Mutations in a minibinder designed against a bacterial nitrite reductase

A tryptophan, presented on a strand and flanked by histidine-bearing loops, marks the site studied here. The target is a nitrite reductase from Alphaproteobacteria, possibly a single domain of the enzyme, and the binder has 87 residues. Every structure and every effect on binding described here is computed, not measured.

Target sequence: MAEYLVCSEHEIVDGGRKVVACGDKEIGIFRVKGALHAWHNMCPHRQGPICQGRIYPEVVEPVDENCEVRTLQYNEGNMHVACPWHGWEFNLETGRNPVGRYRLHRAELAIREGQVYVVL

Starting binder sequence: GKKEVRITRDPKTKELIIIEKDGDNVKEFTIKPEEMLKFLKNLLKRLLKQGGKEEDIITVRNQIRILAYVIDNNEPLDIFYIDPILQ

The binder lays its second helix across the target's Trp88 and on toward Tyr56 and Tyr74. Its first helix meets the target loop bearing Cys67, and its fourth strand runs beside the target's Trp85 and His86. Each step mutates the binder and is compared with the parent, the best design up to that point.

Step 1 is Ile82Met, in the loop after the fourth strand, where the isoleucine's backbone hydrogen bonds to the target's His86. Predicted affinity is essentially unchanged, and the parent stays. Methionine only grazes His86, so the longer, more flexible side chain appears to find nothing new to hold.

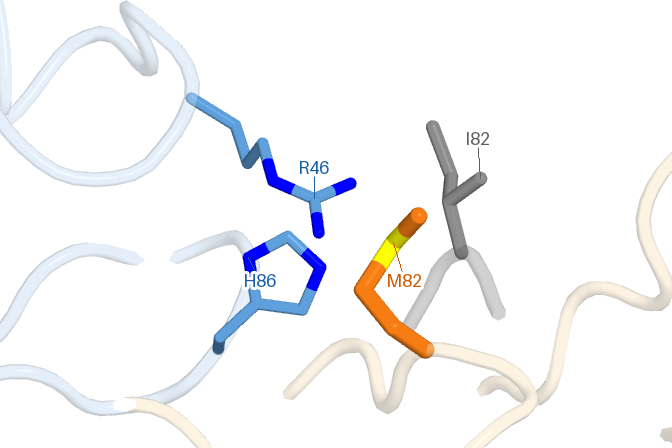
Ile82Met near the target's Arg46 and His86, with the old side chain gray, the new one orange and target residues blue, as in all close-ups. These views use one predicted model apiece and draw its polar contacts as dashes; the text goes by what most predictions agree on, which may be fewer bonds.

Step 2 combines Leu48Phe + Tyr69Met + Val70Trp. On the target, the leucine rests against Cys67, the tyrosine lies against Tyr56, Pro57 and Tyr74, and the valine brushes Tyr56. By the model this variant is less likely to bind, and it is dropped. It cannot be placed reliably on the target, so its contacts are unknown. Losing an aromatic ring or crowding in larger residues could each be responsible.

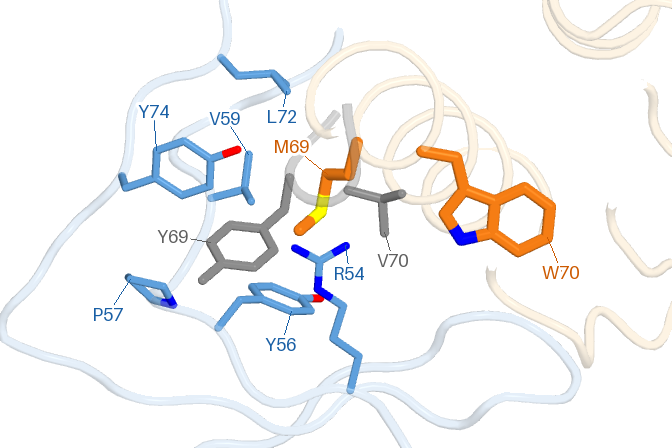
Tyr69Met and Val70Trp beside the target's Arg54, Tyr56, Pro57 and Tyr74.

Step 3, Lys41Ala + Tyr81Ile, replaces a first-helix lysine touching the target's Val69 and a strand tyrosine touching its Trp85 and His86. Predicted affinity rises, and both mutations are kept. Isoleucine stays against His86, while alanine makes little contact. The first helix gains contacts from Leu37 to the target's Val69 and from Leu44 to its Cys67, but gives up Leu48's contact and Lys45's salt bridge to the target's Glu68. Smaller side chains may let the binder settle differently, though neither mutation can be credited alone.

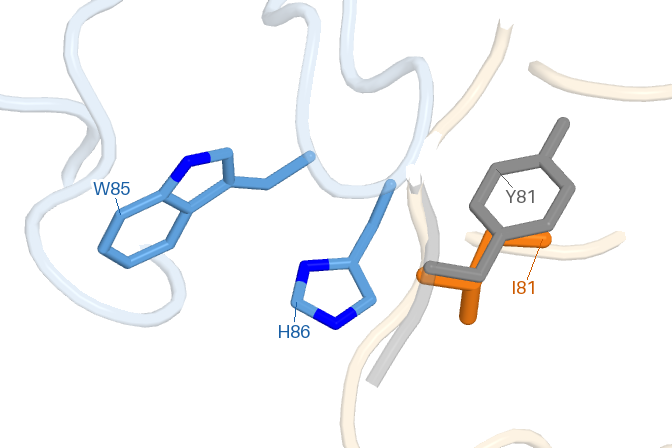
Tyr81Ile next to the target's Trp85 and His86.

Step 4 makes Pro84Glu at a binder loop position with no lasting target contact. Predicted binding is about as strong as before, and the mutation is set aside. The glutamate forms a salt bridge with the target's Arg46, but an exposed ion pair may barely repay the cost of shedding water.

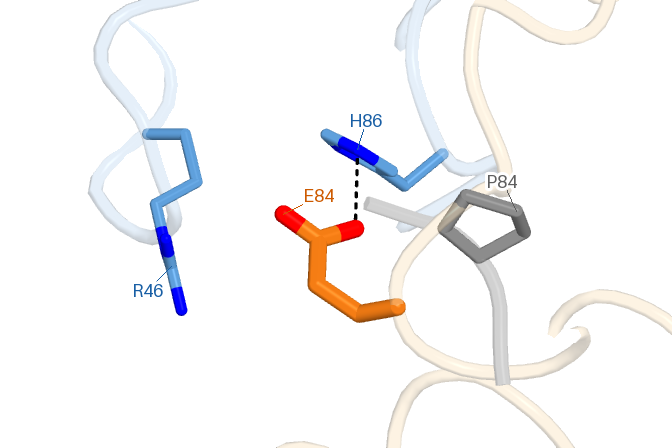
Pro84Glu with the target's Arg46 and His86.

Step 5 is Ile58Val + Tyr69His + Phe80Ile. The binder's Ile58 nestles among the target's Trp88, Val99, Gly100 and Tyr102, Tyr69 covers the Tyr56 patch, and Phe80 shares a backbone hydrogen bond with the target's Pro84. The combination is computed to be unfavorable and is discarded. Valine no longer reaches Gly100, histidine keeps the tyrosine's partners, and Ile80 loses the backbone bond. The binder's Arg65 also loses a salt bridge to the target's Glu89. Several small losses may be adding up.

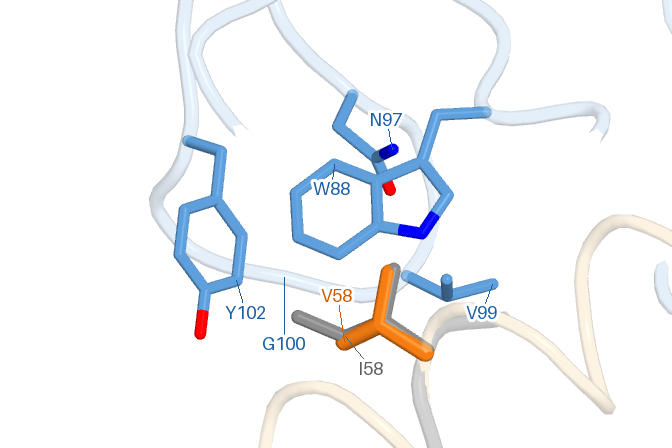
Ile58Val among the target's Trp88, Val99, Gly100 and Tyr102.

Step 6, Phe80Leu, changes only the strand residue whose backbone pairs with the target's Pro84. Predicted binding is stronger, and this design becomes the parent. Leucine preserves the hydrogen bond, and the binder's Glu55 gains a salt bridge to the target's Arg46. The ring is evidently dispensable, but the local contacts do not explain the gain.

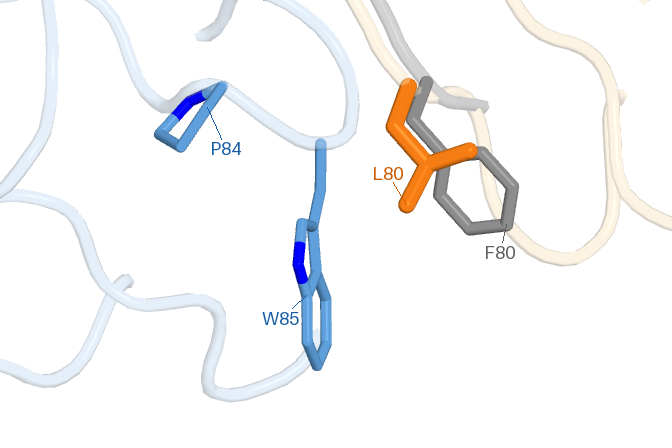
Phe80Leu beside the target's Pro84 and Trp85.

In step 7, Ile82Asp replaces a residue that now leans on the target's Trp85 while its backbone bonds to His86. Predicted affinity falls, so isoleucine is retained. Aspartate adds a hydrogen bond to His86 but loses Trp85, and the binder's Ile66 shifts from the target's Ala82 and Gly87 toward Arg54. Since methionine was tolerated, the position probably suits a nonpolar side chain better than a short, charged one.

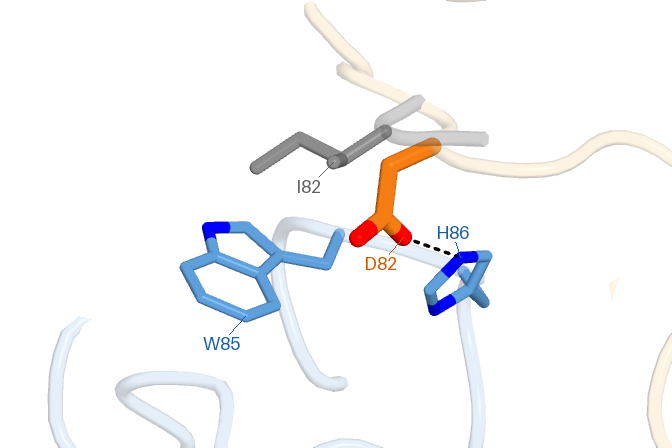
Ile82Asp near the target's Trp85 and His86.

Step 8 introduces Ile66Leu in the second helix, where isoleucine contacts the target's Tyr56, Ala82 and Gly87. The change is computed to be favorable and is carried forward. Leucine keeps only Tyr56, while the binder's Tyr69 gains contact with the target's Arg54. Leucine suits a helix better than a beta-branched residue does and may seat this stretch more comfortably, even though it touches less of the target.

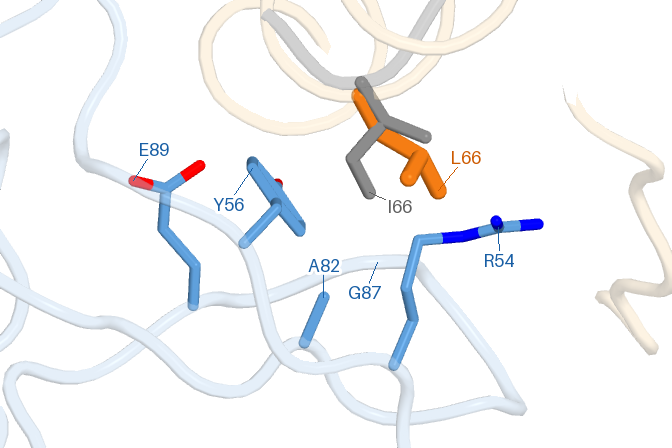
Ile66Leu with the target's Arg54, Tyr56, Ala82 and Gly87.

Step 9 pairs Met36Phe + Pro84Glu, in the binder's first helix and terminal loop, neither in steady contact with the target. Predicted affinity holds level, and the parent stands. Neither new residue engages the target, so the glutamate's earlier salt bridge to Arg46 is not a dependable feature.

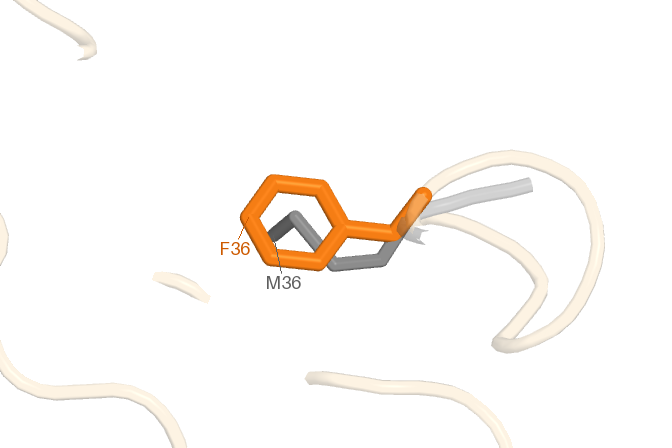
Met36Phe, with no target residue close enough to be drawn.

Step 10 is Asn62Ala + Ile79Asn. The binder's Asn62 lies against the target's Trp88 and hydrogen bonds to Asn97 and the backbone of Glu89, whereas Ile79 only skims the target's Pro84 and Trp85. The model finds the variant about as likely to bind, and it is not adopted. Alanine keeps Trp88 but forfeits the hydrogen bonds. Asn79 remains peripheral, while the binder's Leu80 and Ile81 gain contact with the target's His86 and Trp85, respectively. A loss and a gain may be cancelling.

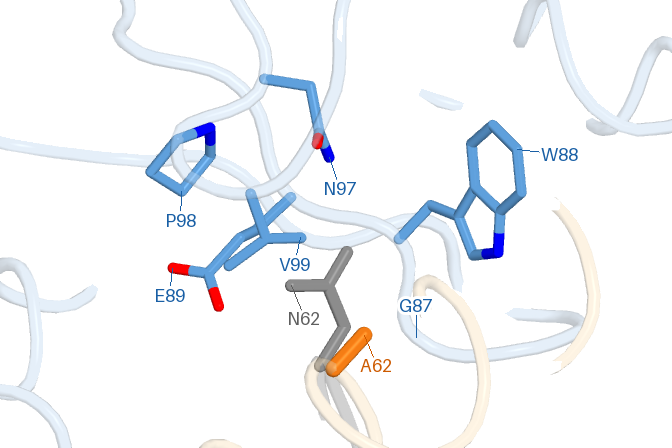
Asn62Ala beside the target's Trp88, Glu89 and Asn97.

Step 11 brings together Gln50Glu + Leu66Arg + Ile81Tyr. The glutamine has no steady target contact, the leucine touches the target's Tyr56, and the isoleucine touches its His86 and pairs with the backbone of Trp85. Predicted binding is weaker, and all are rejected. Arginine still reaches Tyr56 but puts positive charge near the target's Arg54, and tyrosine loses both the backbone pairing and His86. Either could account for the decline.

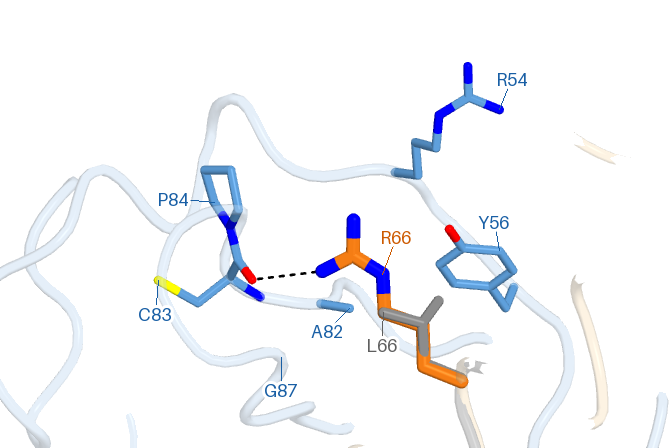
Leu66Arg near the target's Arg54, Tyr56 and Ala82.

Step 12, Thr59Leu, alters a second-helix threonine that hydrogen bonds to the target's Trp88. Predicted affinity falls sharply, and threonine stays. Leucine contacts the target's His86 instead and cannot supply the hydrogen bond. The likely reading is that this spot needs a small polar side chain, and that added bulk beside the tryptophan is a poor exchange.

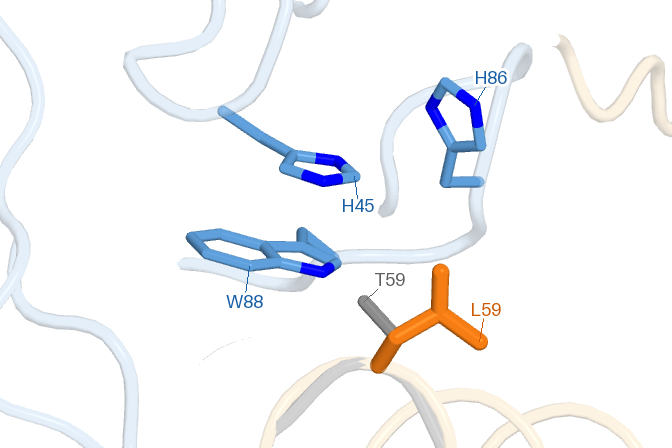
Thr59Leu among the target's His45, His86 and Trp88.

Step 13 takes Ile79Asn alone, at the strand position that lightly touches the target's Pro84 and Trp85. Predicted affinity increases, giving a new parent. Asparagine itself hardly engages the target, but Leu80 and Ile81 again settle against the target's His86 and Trp85, although Leu80's backbone bond is lost. The binder's Arg65 also gains a salt bridge to the target's Glu58. The benefit seems indirect, through a repositioned strand, and it implies that Asn62Ala offset it in step 10.

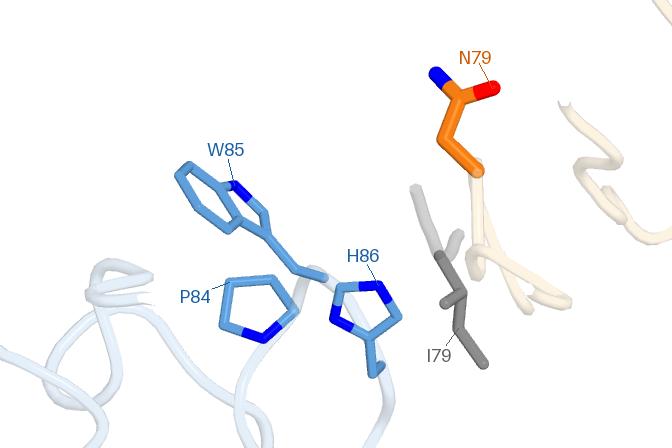
Ile79Asn with the target's Pro84, Trp85 and His86.

Step 14 is Val70Ile, at a second-helix residue just within reach of the target's Arg54. Predicted binding hardly moves, and the parent is unchanged. Isoleucine makes fuller contact with the arginine, but one added methylene group apparently contributes too little to matter.

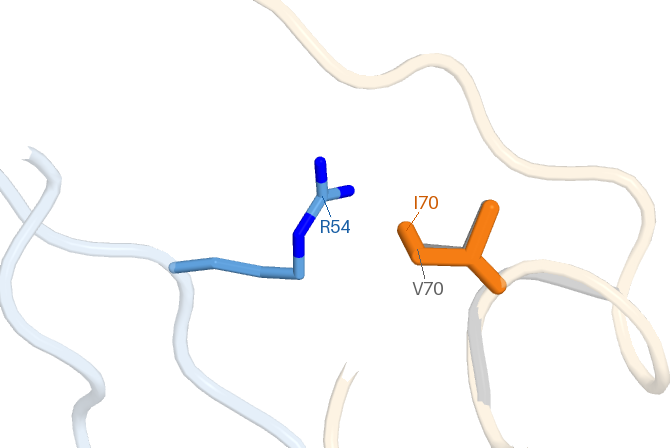
Val70Ile next to the target's Arg54.

In step 15, Tyr69Trp enlarges the binder ring lying against the target's Arg54, Tyr56 and Tyr74. The computed effect is neutral, so tyrosine remains. Tryptophan meets the same partners, suggesting that the patch accepts a larger ring without rewarding it.

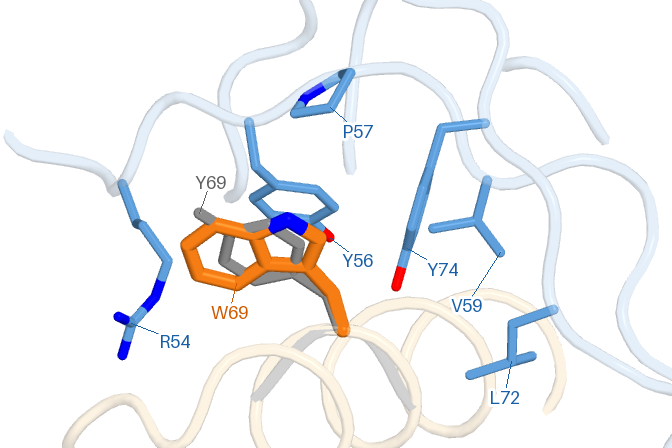
Tyr69Trp among the target's Arg54, Tyr56 and Tyr74.

Step 16, Asp72Asn, removes the charge from a binder residue that touches the target's Leu72 and hydrogen bonds to its Tyr74. Predicted affinity stays about the same, and the mutation is not kept. Asparagine preserves both interactions, which therefore seem not to require a charge.

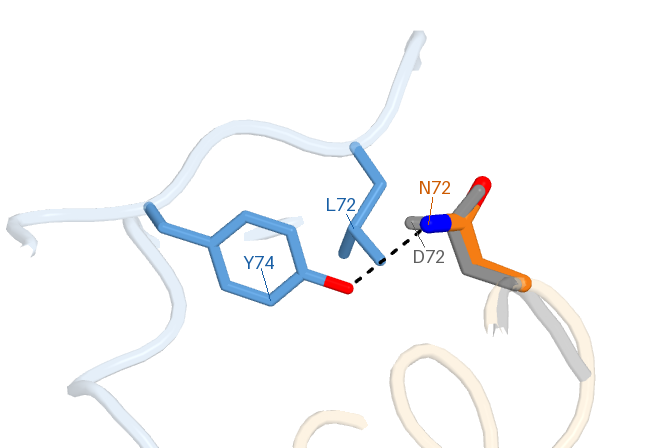
Asp72Asn beside the target's Leu72 and Tyr74.

Step 17 is Ala68Leu + Val70Ile + Pro84Glu. The alanine contacts the target's Leu72, the valine brushes its Arg54, and the proline has no steady partner. By the model the variant is more likely to bind, and it becomes the parent. Leucine spans the target's Pro62, Val69 and Leu72, isoleucine rests against Arg54, and glutamate pairs with Arg46. The latter two mutations were neutral in earlier steps, so filling the nonpolar patch with leucine is the likeliest cause, though it is never tested alone.

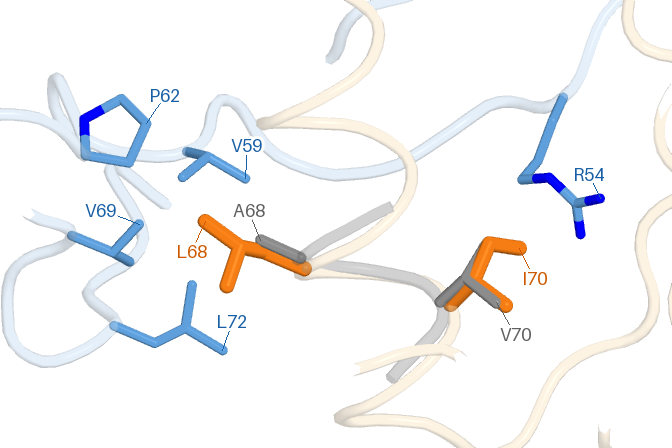
Ala68Leu and Val70Ile with the target's Arg54, Pro62, Val69 and Leu72.

Step 18, Glu75Arg, reverses the charge of a binder loop residue that forms a salt bridge with the target's Arg54. Predicted affinity shows no clear change, and glutamate is retained. The new arginine places like charges close together, yet flexible side chains in water may accommodate this, and the original bridge probably contributes little.

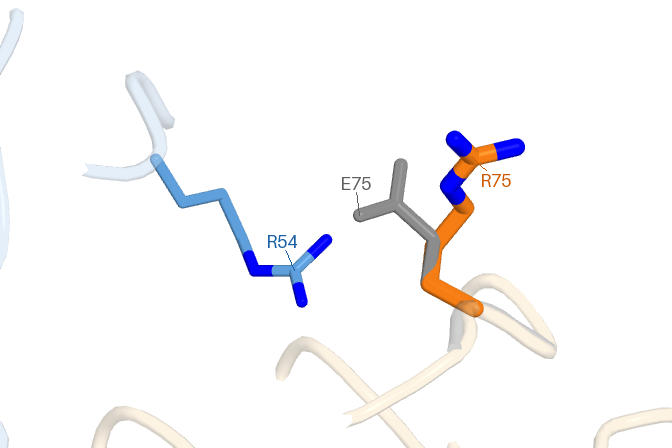
Glu75Arg near the target's Arg54.

The best design overall is that of step 17, carrying Lys41Ala + Ile66Leu + Ala68Leu + Val70Ile + Ile79Asn + Phe80Leu + Tyr81Ile + Pro84Glu. Its predicted binding is much stronger than that of the starting design, and its interface is modelled with confidence.

Final binder sequence: GKKEVRITRDPKTKELIIIEKDGDNVKEFTIKPEEMLKFLANLLKRLLKQGGKEEDIITVRNQIRLLLYIIDNNEPLDNLIIDEILQ

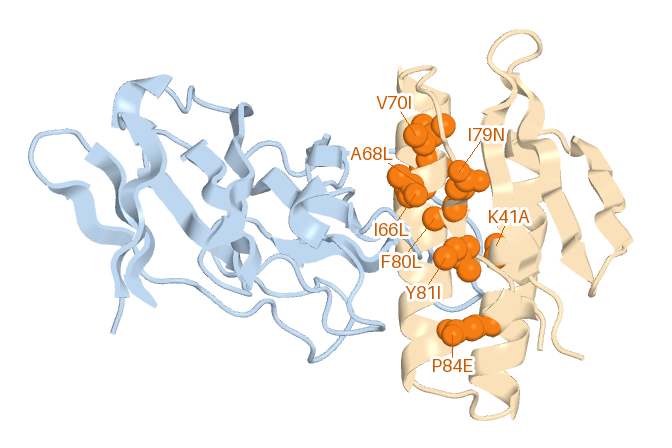
The whole final complex, with the target pale blue, the binder pale orange and side chains that differ from the start as orange spheres.

The predictions favor a binder whose second helix fits closely around the target's Trp88. Binder position 59 calls for a small hydrogen-bonding residue such as threonine, and position 62 appears to need asparagine's bonds to the target's Glu89 and Asn97. Ile58 supplies nonpolar contact alongside, and Arg61 and Arg65 pair with the target's Glu61, though none of these is varied alone. Farther along, the model favors leucine at 66 against the target's Tyr56 and probably leucine at 68 against its Pro62, Val69 and Leu72. Tyrosine or tryptophan serves at 69, and aspartate or asparagine at 72.

Beside the target's Trp85 and His86, the favored binder strand has asparagine at 79 and medium-sized aliphatic residues at 80 and 81, followed by a nonpolar residue at 82. The clearest things to avoid are leucine in place of Thr59 and aspartate at 82, with weaker evidence against arginine at 66 and tyrosine at 81. Outlying salt bridges from binder positions 75 and 84 to the target's Arg54 and Arg46 make little difference to predicted affinity on their own.